A binder for this site on a bacterial EndoU nuclease domain-containing protein from Bacillota has to meet two kinds of chemistry at once. The strands carry hydrophobic side chains among polar and charged ones, while the neighbouring loops are rich in glycine, histidine and hydroxyl-bearing residues. Covering such a surface displaces water, and any polar group buried in the process needs a new partner.

Target sequence: MKGGGHGQDNIDFLRKNDIEVNIEKTYPNGVRAGNVPSHKTPSKRTGTGQSWFPENWTAKDIESAGQQVASLPEFVKAKDGEIIFGEVNRVRVGVIKTNGKIGTIFPDGTKQP

The binder is a nanobody (VHH) with the starting sequence: EVQLVESGGGLVQPGGSLTLSCAASGFTLDGYYVAWYRQAPGKKRELVAGIIGDDSTFYMDSVKGRFTISRDNAKNSVYLQMNSLRAEDTAVYYCATARLPRSTRLDVWGQGTLVTVSS

Modelled complex:
């Protein structure tokens, strides 16, 4: 559902709107970290403050990965606001529980296999 | 050592606004998951809003559209702007952080700041 800011669609949208996107690091599994210099948030303007799933992951892949992590017993037991990590197709995926269900789905920008 | 300190709580009338601050010391908040929780008397602590390392934000349905979370790295702080306050928003508000990349638990909590919404 809300993994759209972390997929290739986000990068494509930004670039189509002439918004600069810099990829500073690509993990071996394809997860990317970088920045968006025009971002309203200072930490995303430089360095590796923004992260995205591998280029070949579609929105459906991201949603499916989130659902796989949400099927873990740890997620079922989790309280709202807790982040549960799991590995899906060799990507370390984080999911935040919100309103009792899957919330934000994002790749771990600081650690990948 | 590592601390979070909340401030900005107080007494406000229904419909009013407050800004809560969550200031970090002993570490830099840039890139960290930070969440606001609240606990009303006799109630369980509940999530309010959060901001993850890439500054994506999320909100519980009860506050969406009224509350805004933001990060100011220059002040090493996270803020919760609370608008259109209601009596049910009365609670002690806590900020907490999960020290990424490995933690699945919020590891650092502040002492809390009281918000009272009353006529």
């Amino acid at each position: 559902m809300k993994g759209g800011g972390h997929g290739q669609d986000n990068i494509d949208f930004l670039r189509k709107n002439d918004i600069e996107v810099n990829i500073e690091k690509t993990y071996p599994n394809g997860v990317r970290a970088g920045n968006v210099p025009s971002h309203k948030t200072p930490s995303k303007r430089t360095g590796t403050g923004q992260s995205w799933f591998p280029e070949n992951w579609t929105a459906k892949d991201i949603e499916s990965a989130g659902q796989q992590v949400a099927s873990l017993p740890e997620f079922v037991k989790a309280k709202d606001g807790e982040i549960i990590f799991g590995e899906v197709n060799r990507v370390r995926v984080g999911v935040i529980k919100t309103n009792g269900k899957i919330g934000t789905i994002f790749p771990d920008g600081t650690k990948q296999p | 050592e590592v601390q979070l300190v909340e401030s900005g709580g107080g007494l406000v009338q229904p419909g009013g606004s407050l800004t809560l601050s969550c200031a970090a010391s002993g570490f830099t908040l840039d890139g960290y998951y930070v969440a606001w929780y609240r606990q009303a008397p006799g109630k369980k602590r509940e999530l309010v809003a959060g901001i993850i390392g890439d500054d994506s934000t999320f909100y519980m349905d009860s506050v969406k559209g009224r509350f805004t979370i933001s990060r100011d790295n220059a002040k090493n702080s996270v803020y919760l702007q609370m608008n259109s306050l209601r009596a049910e928003d009365t609670a002690v508000y806590y900020c907490a952080t999960a020290r990424l990349p490995r933690s699945t638990r919020l590891d650092v909590w502040g002492q809390g700041t009281l918000v009272t919404v009353s006529s």

All structures and binding outcomes here are computational predictions, and none has been measured. Residues are numbered sequentially along each chain, not by an antibody scheme. Each design is made from the best one so far, called the working design, and is compared with it.

At the start, the nanobody's CDR1 reaches target Ser43, Gly81 and Ile83, and CDR2 lies against target residues including His6, Gln50, Ile96 and Phe106. CDR3 meets target Phe85 and Arg92, and the framework contacts target Asp80, Gly81 and Asn99.

The first design, Tyr33His in CDR1, is a poorer predicted binder than the starting nanobody. The tyrosine hydrogen-bonds to the backbone of target Gly81 and rests against Gly81 and Ile83. Histidine keeps the hydrogen bond and the Ile83 contact but no longer packs against Gly81. The nanobody also shifts, gaining some contacts elsewhere while its Asp30 parts from target Ser43. The smaller, more polar ring probably covers this patch less well, and Tyr33 stays.

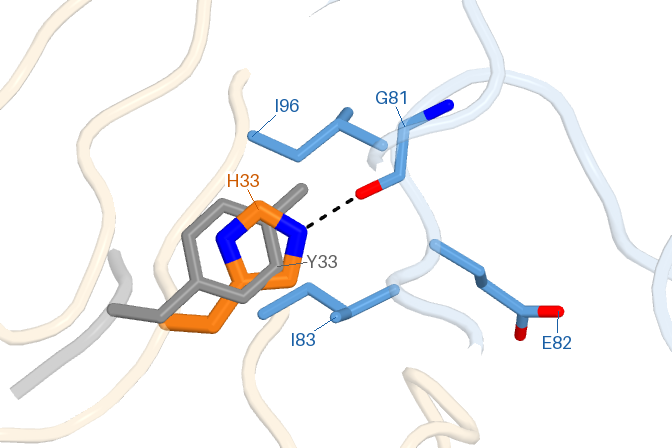
Tyr33His is shown with target Gly81, Glu82, Ile83 and Ile96, with the old side chain in gray, the new one in orange and target residues in blue. Throughout, dashed lines are the polar contacts of just the one model drawn; the text goes by what most predictions agree on, which may be fewer bonds.

Asp30His, also in CDR1, leaves predicted binding about the same. Aspartate lies against target Ser43 and hydrogen-bonds to it, whereas histidine only grazes it. That contact appears to contribute little in this pose, and the change is not kept.

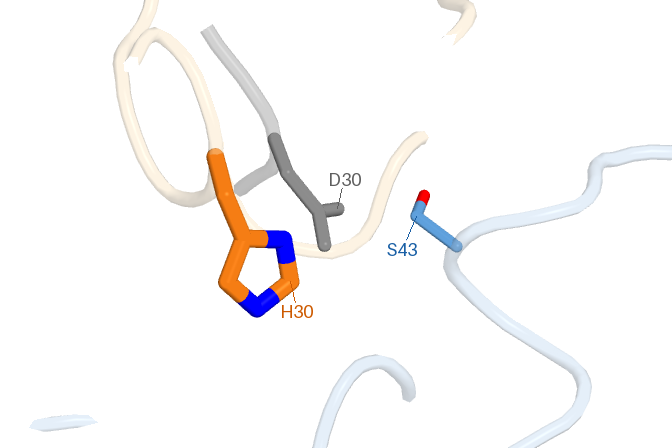
Asp30His is shown beside target Ser43.

In CDR2, Ser56Asp is predicted to boost binding greatly. Serine scarcely reaches target His6, but aspartate forms a hydrogen bond with it, and a carboxylate is a good acceptor for an imidazole NH. The pose shifts so that binder Tyr33 and Ile52 both settle against target Ile96, while binder Asp54 gives up its own bond to His6 and Asp30 loses contact with target Ser43. The gain plausibly reflects both the new polar pairing and the added hydrophobic packing. This becomes the working design.

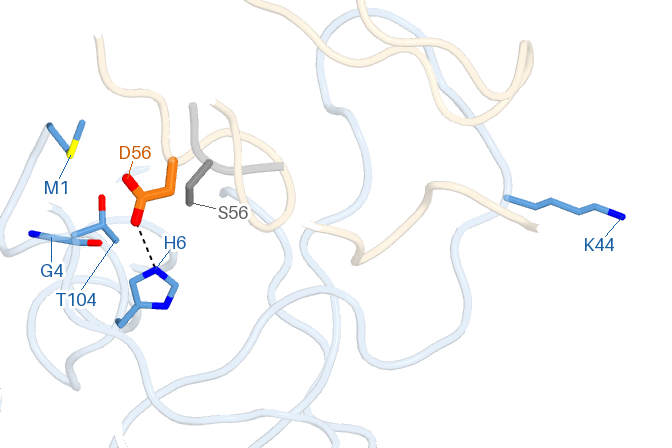
Ser56Asp is shown with target Met1, Gly4, His6, Lys44 and Thr104.

The CDR3 design Thr104Ser + Leu106Gly is expected to be a much weaker binder. Beforehand, binder Thr104 only brushes target Glu82, Ile83 and Phe85, and Leu106 is similarly marginal at target Gly81. Afterwards the nanobody cannot be placed reliably on the target. Such light contacts do not explain so large a loss, and this design alone cannot separate the two changes. Neither is kept.

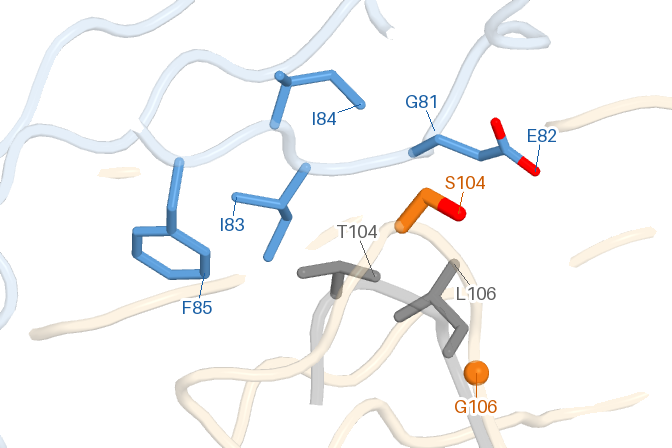
Thr104Ser + Leu106Gly is shown with the target stretch from Gly81 to Phe85.

Gly53Leu + Tyr59Thr, in CDR2, gives a far poorer predicted binder. In the working design, Gly53 sits at the edge of contact with target Gly49 and Gln50, and the backbone of Tyr59 hydrogen-bonds to target Asn99. The variant has no dependable bound arrangement and is dropped. Leucine may crowd a spot suited to glycine, or losing the tyrosine ring may unsettle the nearby backbone, but neither change can be singled out.

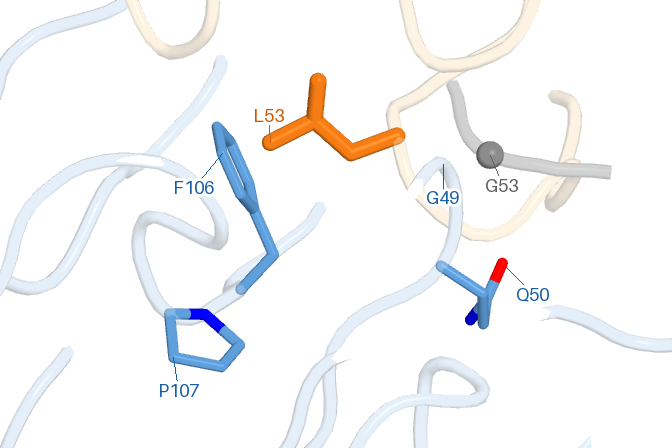
Gly53Leu is laid onto the earlier design's pose, with target Gly49, Gln50, Phe106 and Pro107.

Asp56Asn is predicted to diminish binding sharply. The aspartate hydrogen-bonds to target His6, and with asparagine no well-defined complex emerges. Because the amide is nearly the same size and can still form hydrogen bonds, the result suggests that the negative charge or the paired acceptor oxygens matter here. Asp56 is retained.

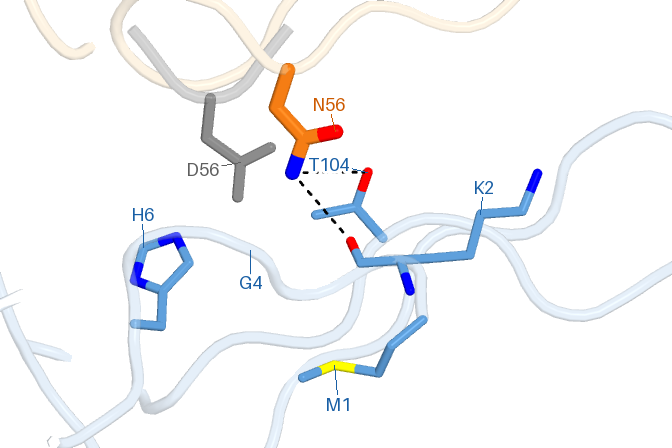
Asp56Asn is shown with target Met1, Lys2, Gly4, His6 and Thr104.

With Ile52Ala + Ser103Pro, the nanobody is expected to be a much weaker binder. Ile52 in CDR2 normally nestles against target Ile96 and Phe106, while Ser103 in CDR3 hardly meets target Phe85. After the changes, the binding mode is uncertain. Alanine would leave the hydrophobic patch less covered, and proline could distort CDR3, so either or both may be responsible. The pair is discarded.

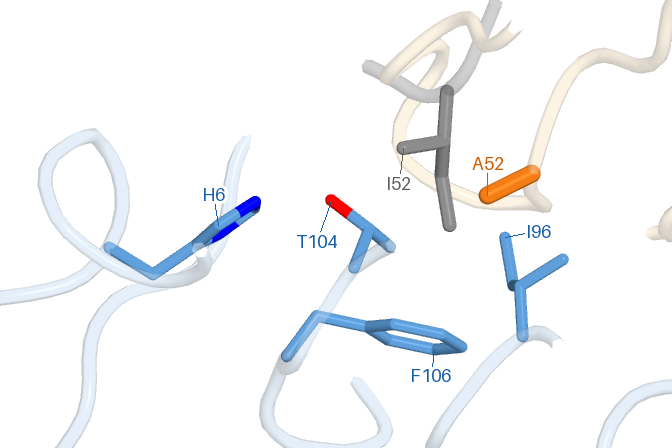
Ile52Ala is shown with target His6, Ile96, Thr104 and Phe106.

Thr104Ser on its own has little effect on predicted binding. The binder's threonine skims target Glu82, Ile83 and Phe85, and the serine packs against Phe85 without evident benefit, so it is not adopted. Its tolerance does suggest that the earlier loss with Thr104Ser + Leu106Gly comes from the glycine or from the combination, perhaps through added flexibility in CDR3.

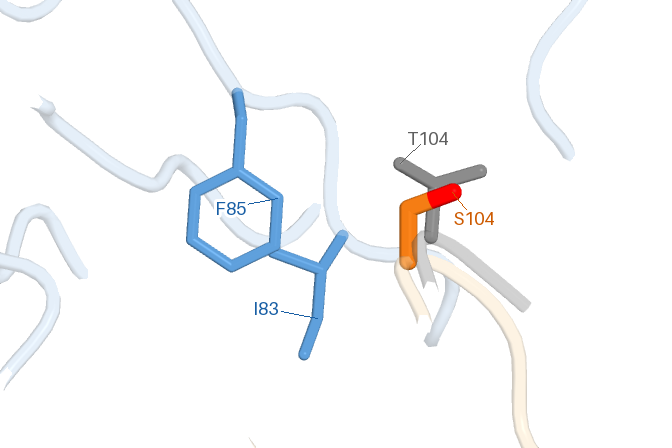
Thr104Ser is shown with target Ile83 and Phe85.

Thr57Val in CDR2 makes a far poorer predicted binder. Neither residue holds a steady contact with the target, so the contacts do not explain the result. Valine replaces a hydroxyl with a methyl group, and that hydroxyl may help shape the loop next to binder Asp56. The working design keeps Thr57.

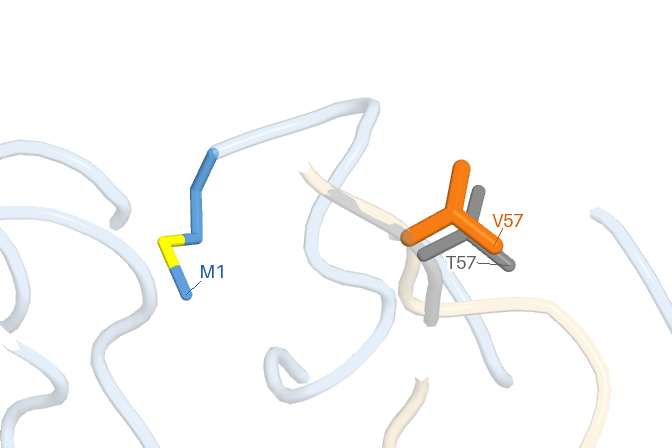
Thr57Val is shown with target Met1.

Asp56Gly is predicted to diminish binding severely. Glycine removes the side chain that bonds to target His6, and the nanobody no longer takes up a clear position. A looser backbone may add to the cost, although the asparagine result suggests that losing the carboxylate is enough. The change is set aside.

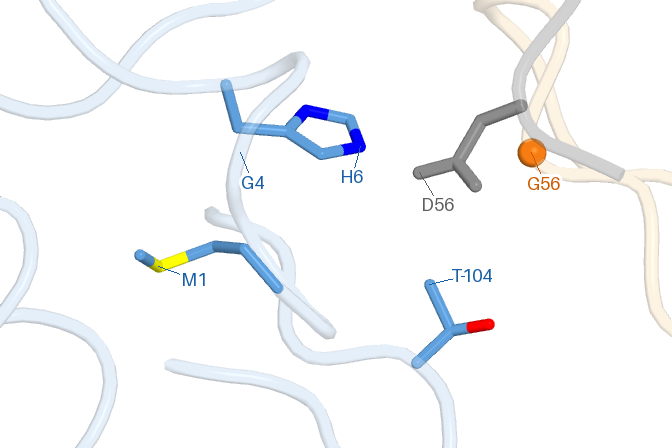
Asp56Gly is shown with target Met1, Gly4, His6 and Thr104.

Asp54Ile, in the same loop, yields a better predicted binder. The aspartate side chain hydrogen-bonds to the backbone of target Val36, and its own backbone bonds to target Gln50. Isoleucine preserves the bond to Gln50 and trades the other for packing against target Leu14, Val36, Thr48 and Gln50. This partly nonpolar recess seems to suit a hydrocarbon better than a carboxylate, which is costly to strip of water. Elsewhere, binder Asp56 gains a hydrogen bond and close contact with target Thr104, and binder Asp30 bonds to the backbone of target Gly49. Ile54 joins Asp56 in the working design.

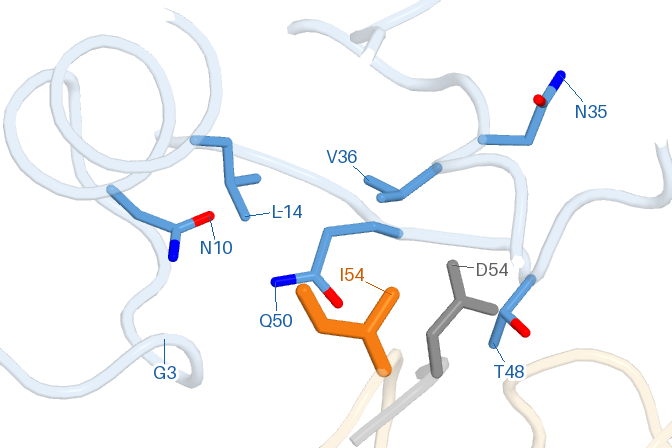
Asp54Ile is shown with target residues including Leu14, Val36, Thr48 and Gln50.

The Asp56Leu design is expected to be a far weaker binder. Aspartate now hydrogen-bonds to target His6 and Thr104, which a leucine side chain cannot do, and the variant gives no trustworthy pose. Together with asparagine and glycine, leucine points to a specific need for the carboxylate, and Asp56 stays.

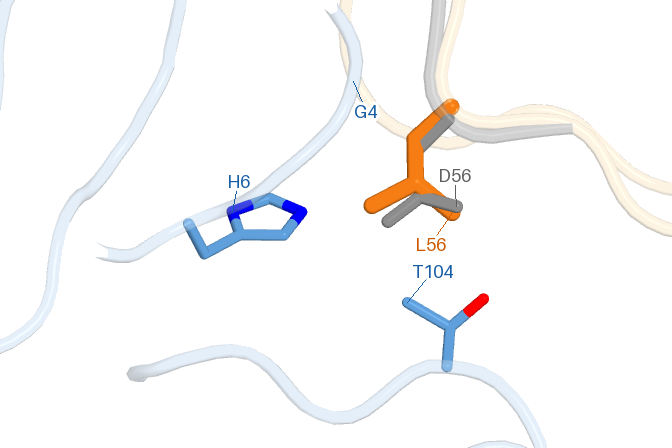
Asp56Leu is laid onto the earlier design's pose, with target Gly4, His6 and Thr104.

Tyr33Thr produces a much poorer predicted binder. The tyrosine ring spans target Gly81, Ile83 and Ile96 while the side chain bonds to the Gly81 backbone. With threonine, the placement of the nanobody is unresolved. Threonine also has a hydroxyl, but it is probably too short to reach the same partner or cover the isoleucines, and it is not carried forward.

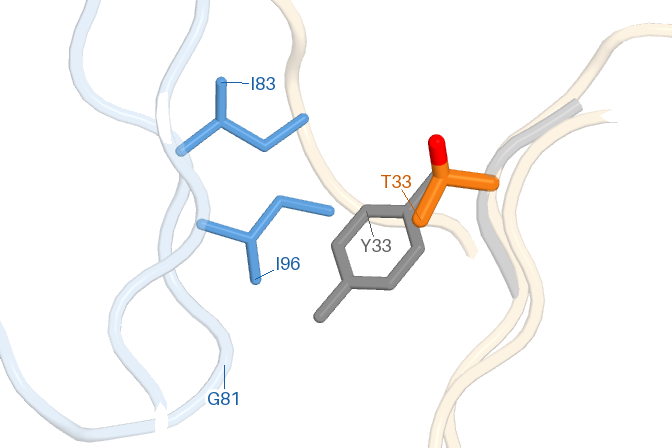
Tyr33Thr is laid onto the earlier design's pose, with target Gly81, Ile83 and Ile96.

Tyr33Ala is likewise predicted to diminish binding greatly. A methyl group can supply neither the bond to target Gly81 nor the broad contact with Ile83 and Ile96, and again no reliable complex results. Histidine costs less, albeit in an earlier background, which suggests that an aromatic ring provides part of what this position needs. Tyr33 remains.

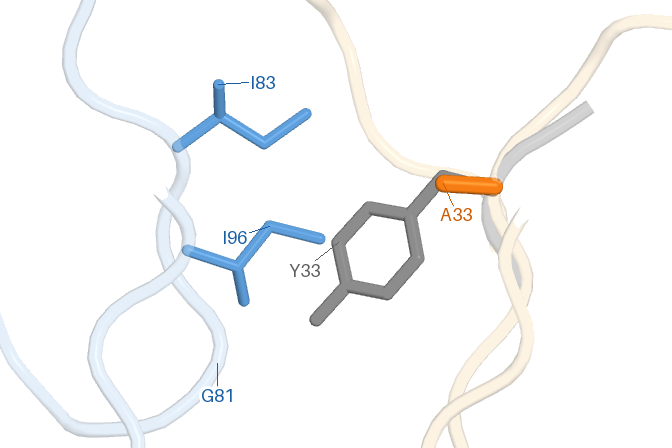
Tyr33Ala is overlaid on the earlier design's pose beside target Gly81, Ile83 and Ile96.

Ile54Tyr + Leu106Gln is expected to be a stronger binder. Tyr54 gives up isoleucine's packing with target Leu14 and Thr48 and lies against Asn35, Val36, Ser43, Gly49 and Gln50. Its side chain hydrogen-bonds to the backbones of target Gly34 and Gly49, its backbone bonds to Thr41 and Gln50, and it also bonds to Ser43. A ring tipped with a hydroxyl suits a recess lined with backbone groups because it can both fill the space and pair with them.

In CDR3, Leu106 has only a glancing contact with target Gly81, and Gln106 has no lasting one. Binder Asp30 gains contacts with target Thr48 and Gly49, and framework Arg71 meets target Thr41, while framework Tyr37 and Asn73 lose their bonds to target Asp80 and Thr48, respectively. The contacts change most around position 54, but neither change is tested alone, so the gain belongs to the pair. Both enter the working design.

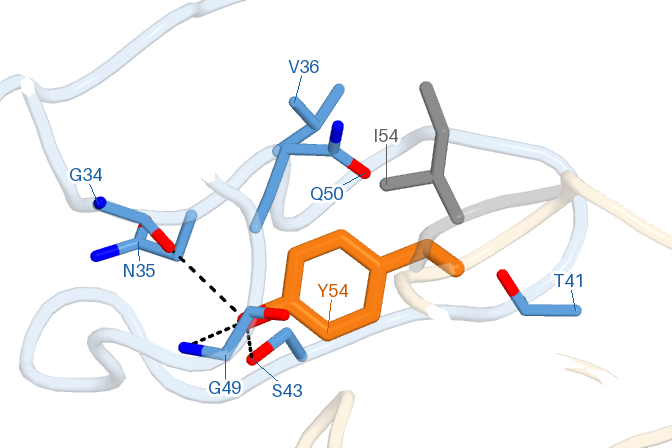
Ile54Tyr is shown with target Gly34, Asn35, Val36, Thr41, Ser43, Gly49 and Gln50.

Tyr54Ser is a poorer predicted binder. Of the tyrosine's network, serine retains only the backbone hydrogen bond to target Gln50. Binder Asp30, Arg71 and Asn73 also lose contacts with the adjoining target loop, although Pro101 gains one with target Thr110. A hydroxyl apparently does not suffice without the ring's bulk and reach, and Tyr54 is kept.

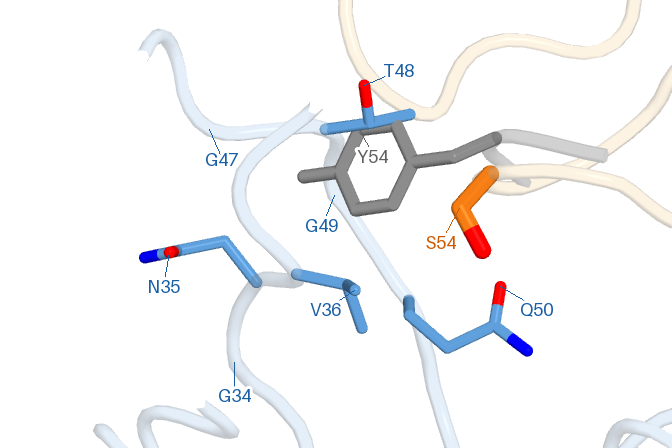
Tyr54Ser is shown with target Gly34 to Val36 and Gly47 to Gln50.

Predicted binding is essentially unchanged by Asp55Thr in CDR2. Aspartate rests against target His39, whereas threonine finds no consistent partner. Binder Tyr54 and Arg71 lose touch with target Ser43 and Thr41, respectively, while CDR3 gains packing against target Phe85 and Thr110. These differences may offset one another, and the working design retains Asp55.

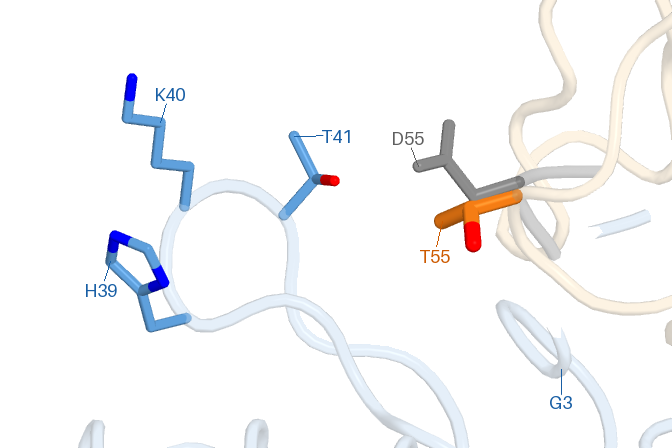
Asp55Thr is shown with target Gly3, His39, Lys40 and Thr41.

Asp30Gly is predicted to diminish binding. In the working design, Asp30 hydrogen-bonds to target Ser43 and to the backbones of Thr48 and Gly49, and it fits against Gly47 and Gly49. Glycine makes only faint contact with Thr48, and binder Tyr54 and Arg71 again part from target Ser43 and Thr41. The contrast with the neutral Asp30His result may arise because the aspartate is now more fully engaged with this loop, though the replacements also differ. Asp30 stays.

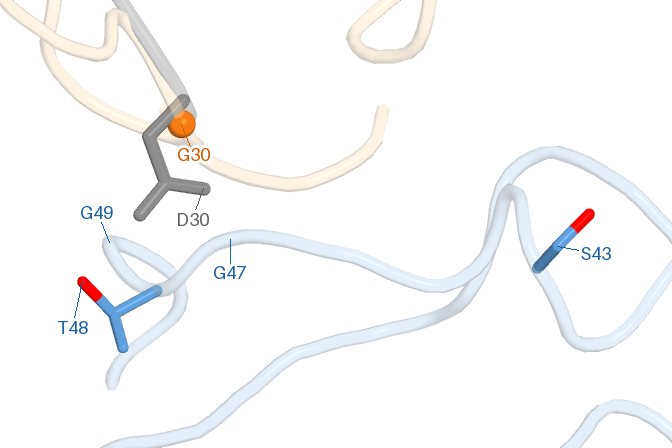
Asp30Gly is shown with target Ser43, Gly47, Thr48 and Gly49.

The best design overall carries Asp54Tyr + Ser56Asp + Leu106Gln relative to the start. It is a far better predicted binder than the starting nanobody, and its interface is modelled with confidence.

Final sequence: EVQLVESGGGLVQPGGSLTLSCAASGFTLDGYYVAWYRQAPGKKRELVAGIIGYDDTFYMDSVKGRFTISRDNAKNSVYLQMNSLRAEDTAVYYCATARLPRSTRQDVWGQGTLVTVSS

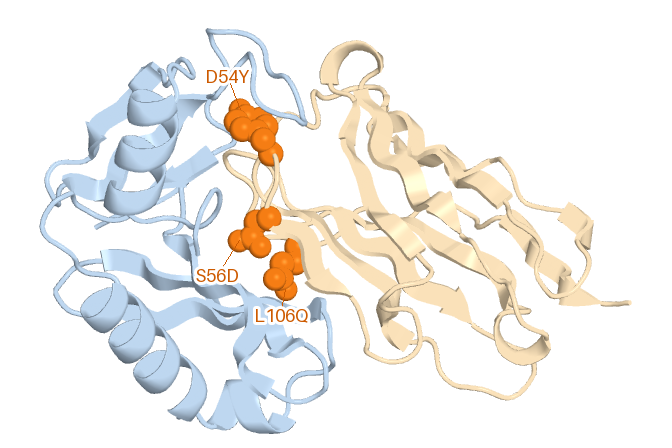
The whole final complex is shown with the target in pale blue, the binder in pale orange and the side chains that differ from the start as orange spheres.

For this target, the predictions favor an interface carried by CDR2 and CDR1. Binder position 56 calls for aspartate facing target His6 and Thr104. Position 54 favors a large side chain beside target Val36 and Gln50, with the best design's tyrosine adding hydrogen bonds to the target backbone. Position 33 favors tyrosine across target Gly81, Ile83 and Ile96, and in the final pose position 30 favors aspartate against the target loop from Ser43 to Gly49. Binder Ile52 and Phe58 cover target Ile96, and binder residues 59 to 61 hold target Asn99, although none of these contributions is isolated.

The predictions tolerate threonine at binder position 55 and serine at 104. They argue against uncharged replacements at 56, smaller side chains at 33, serine at 54, glycine at 30 and valine at 57. The paired changes Gly53Leu + Tyr59Thr, Ile52Ala + Ser103Pro and Thr104Ser + Leu106Gly are also best avoided, and a residue with little target contact should not be assumed free to change.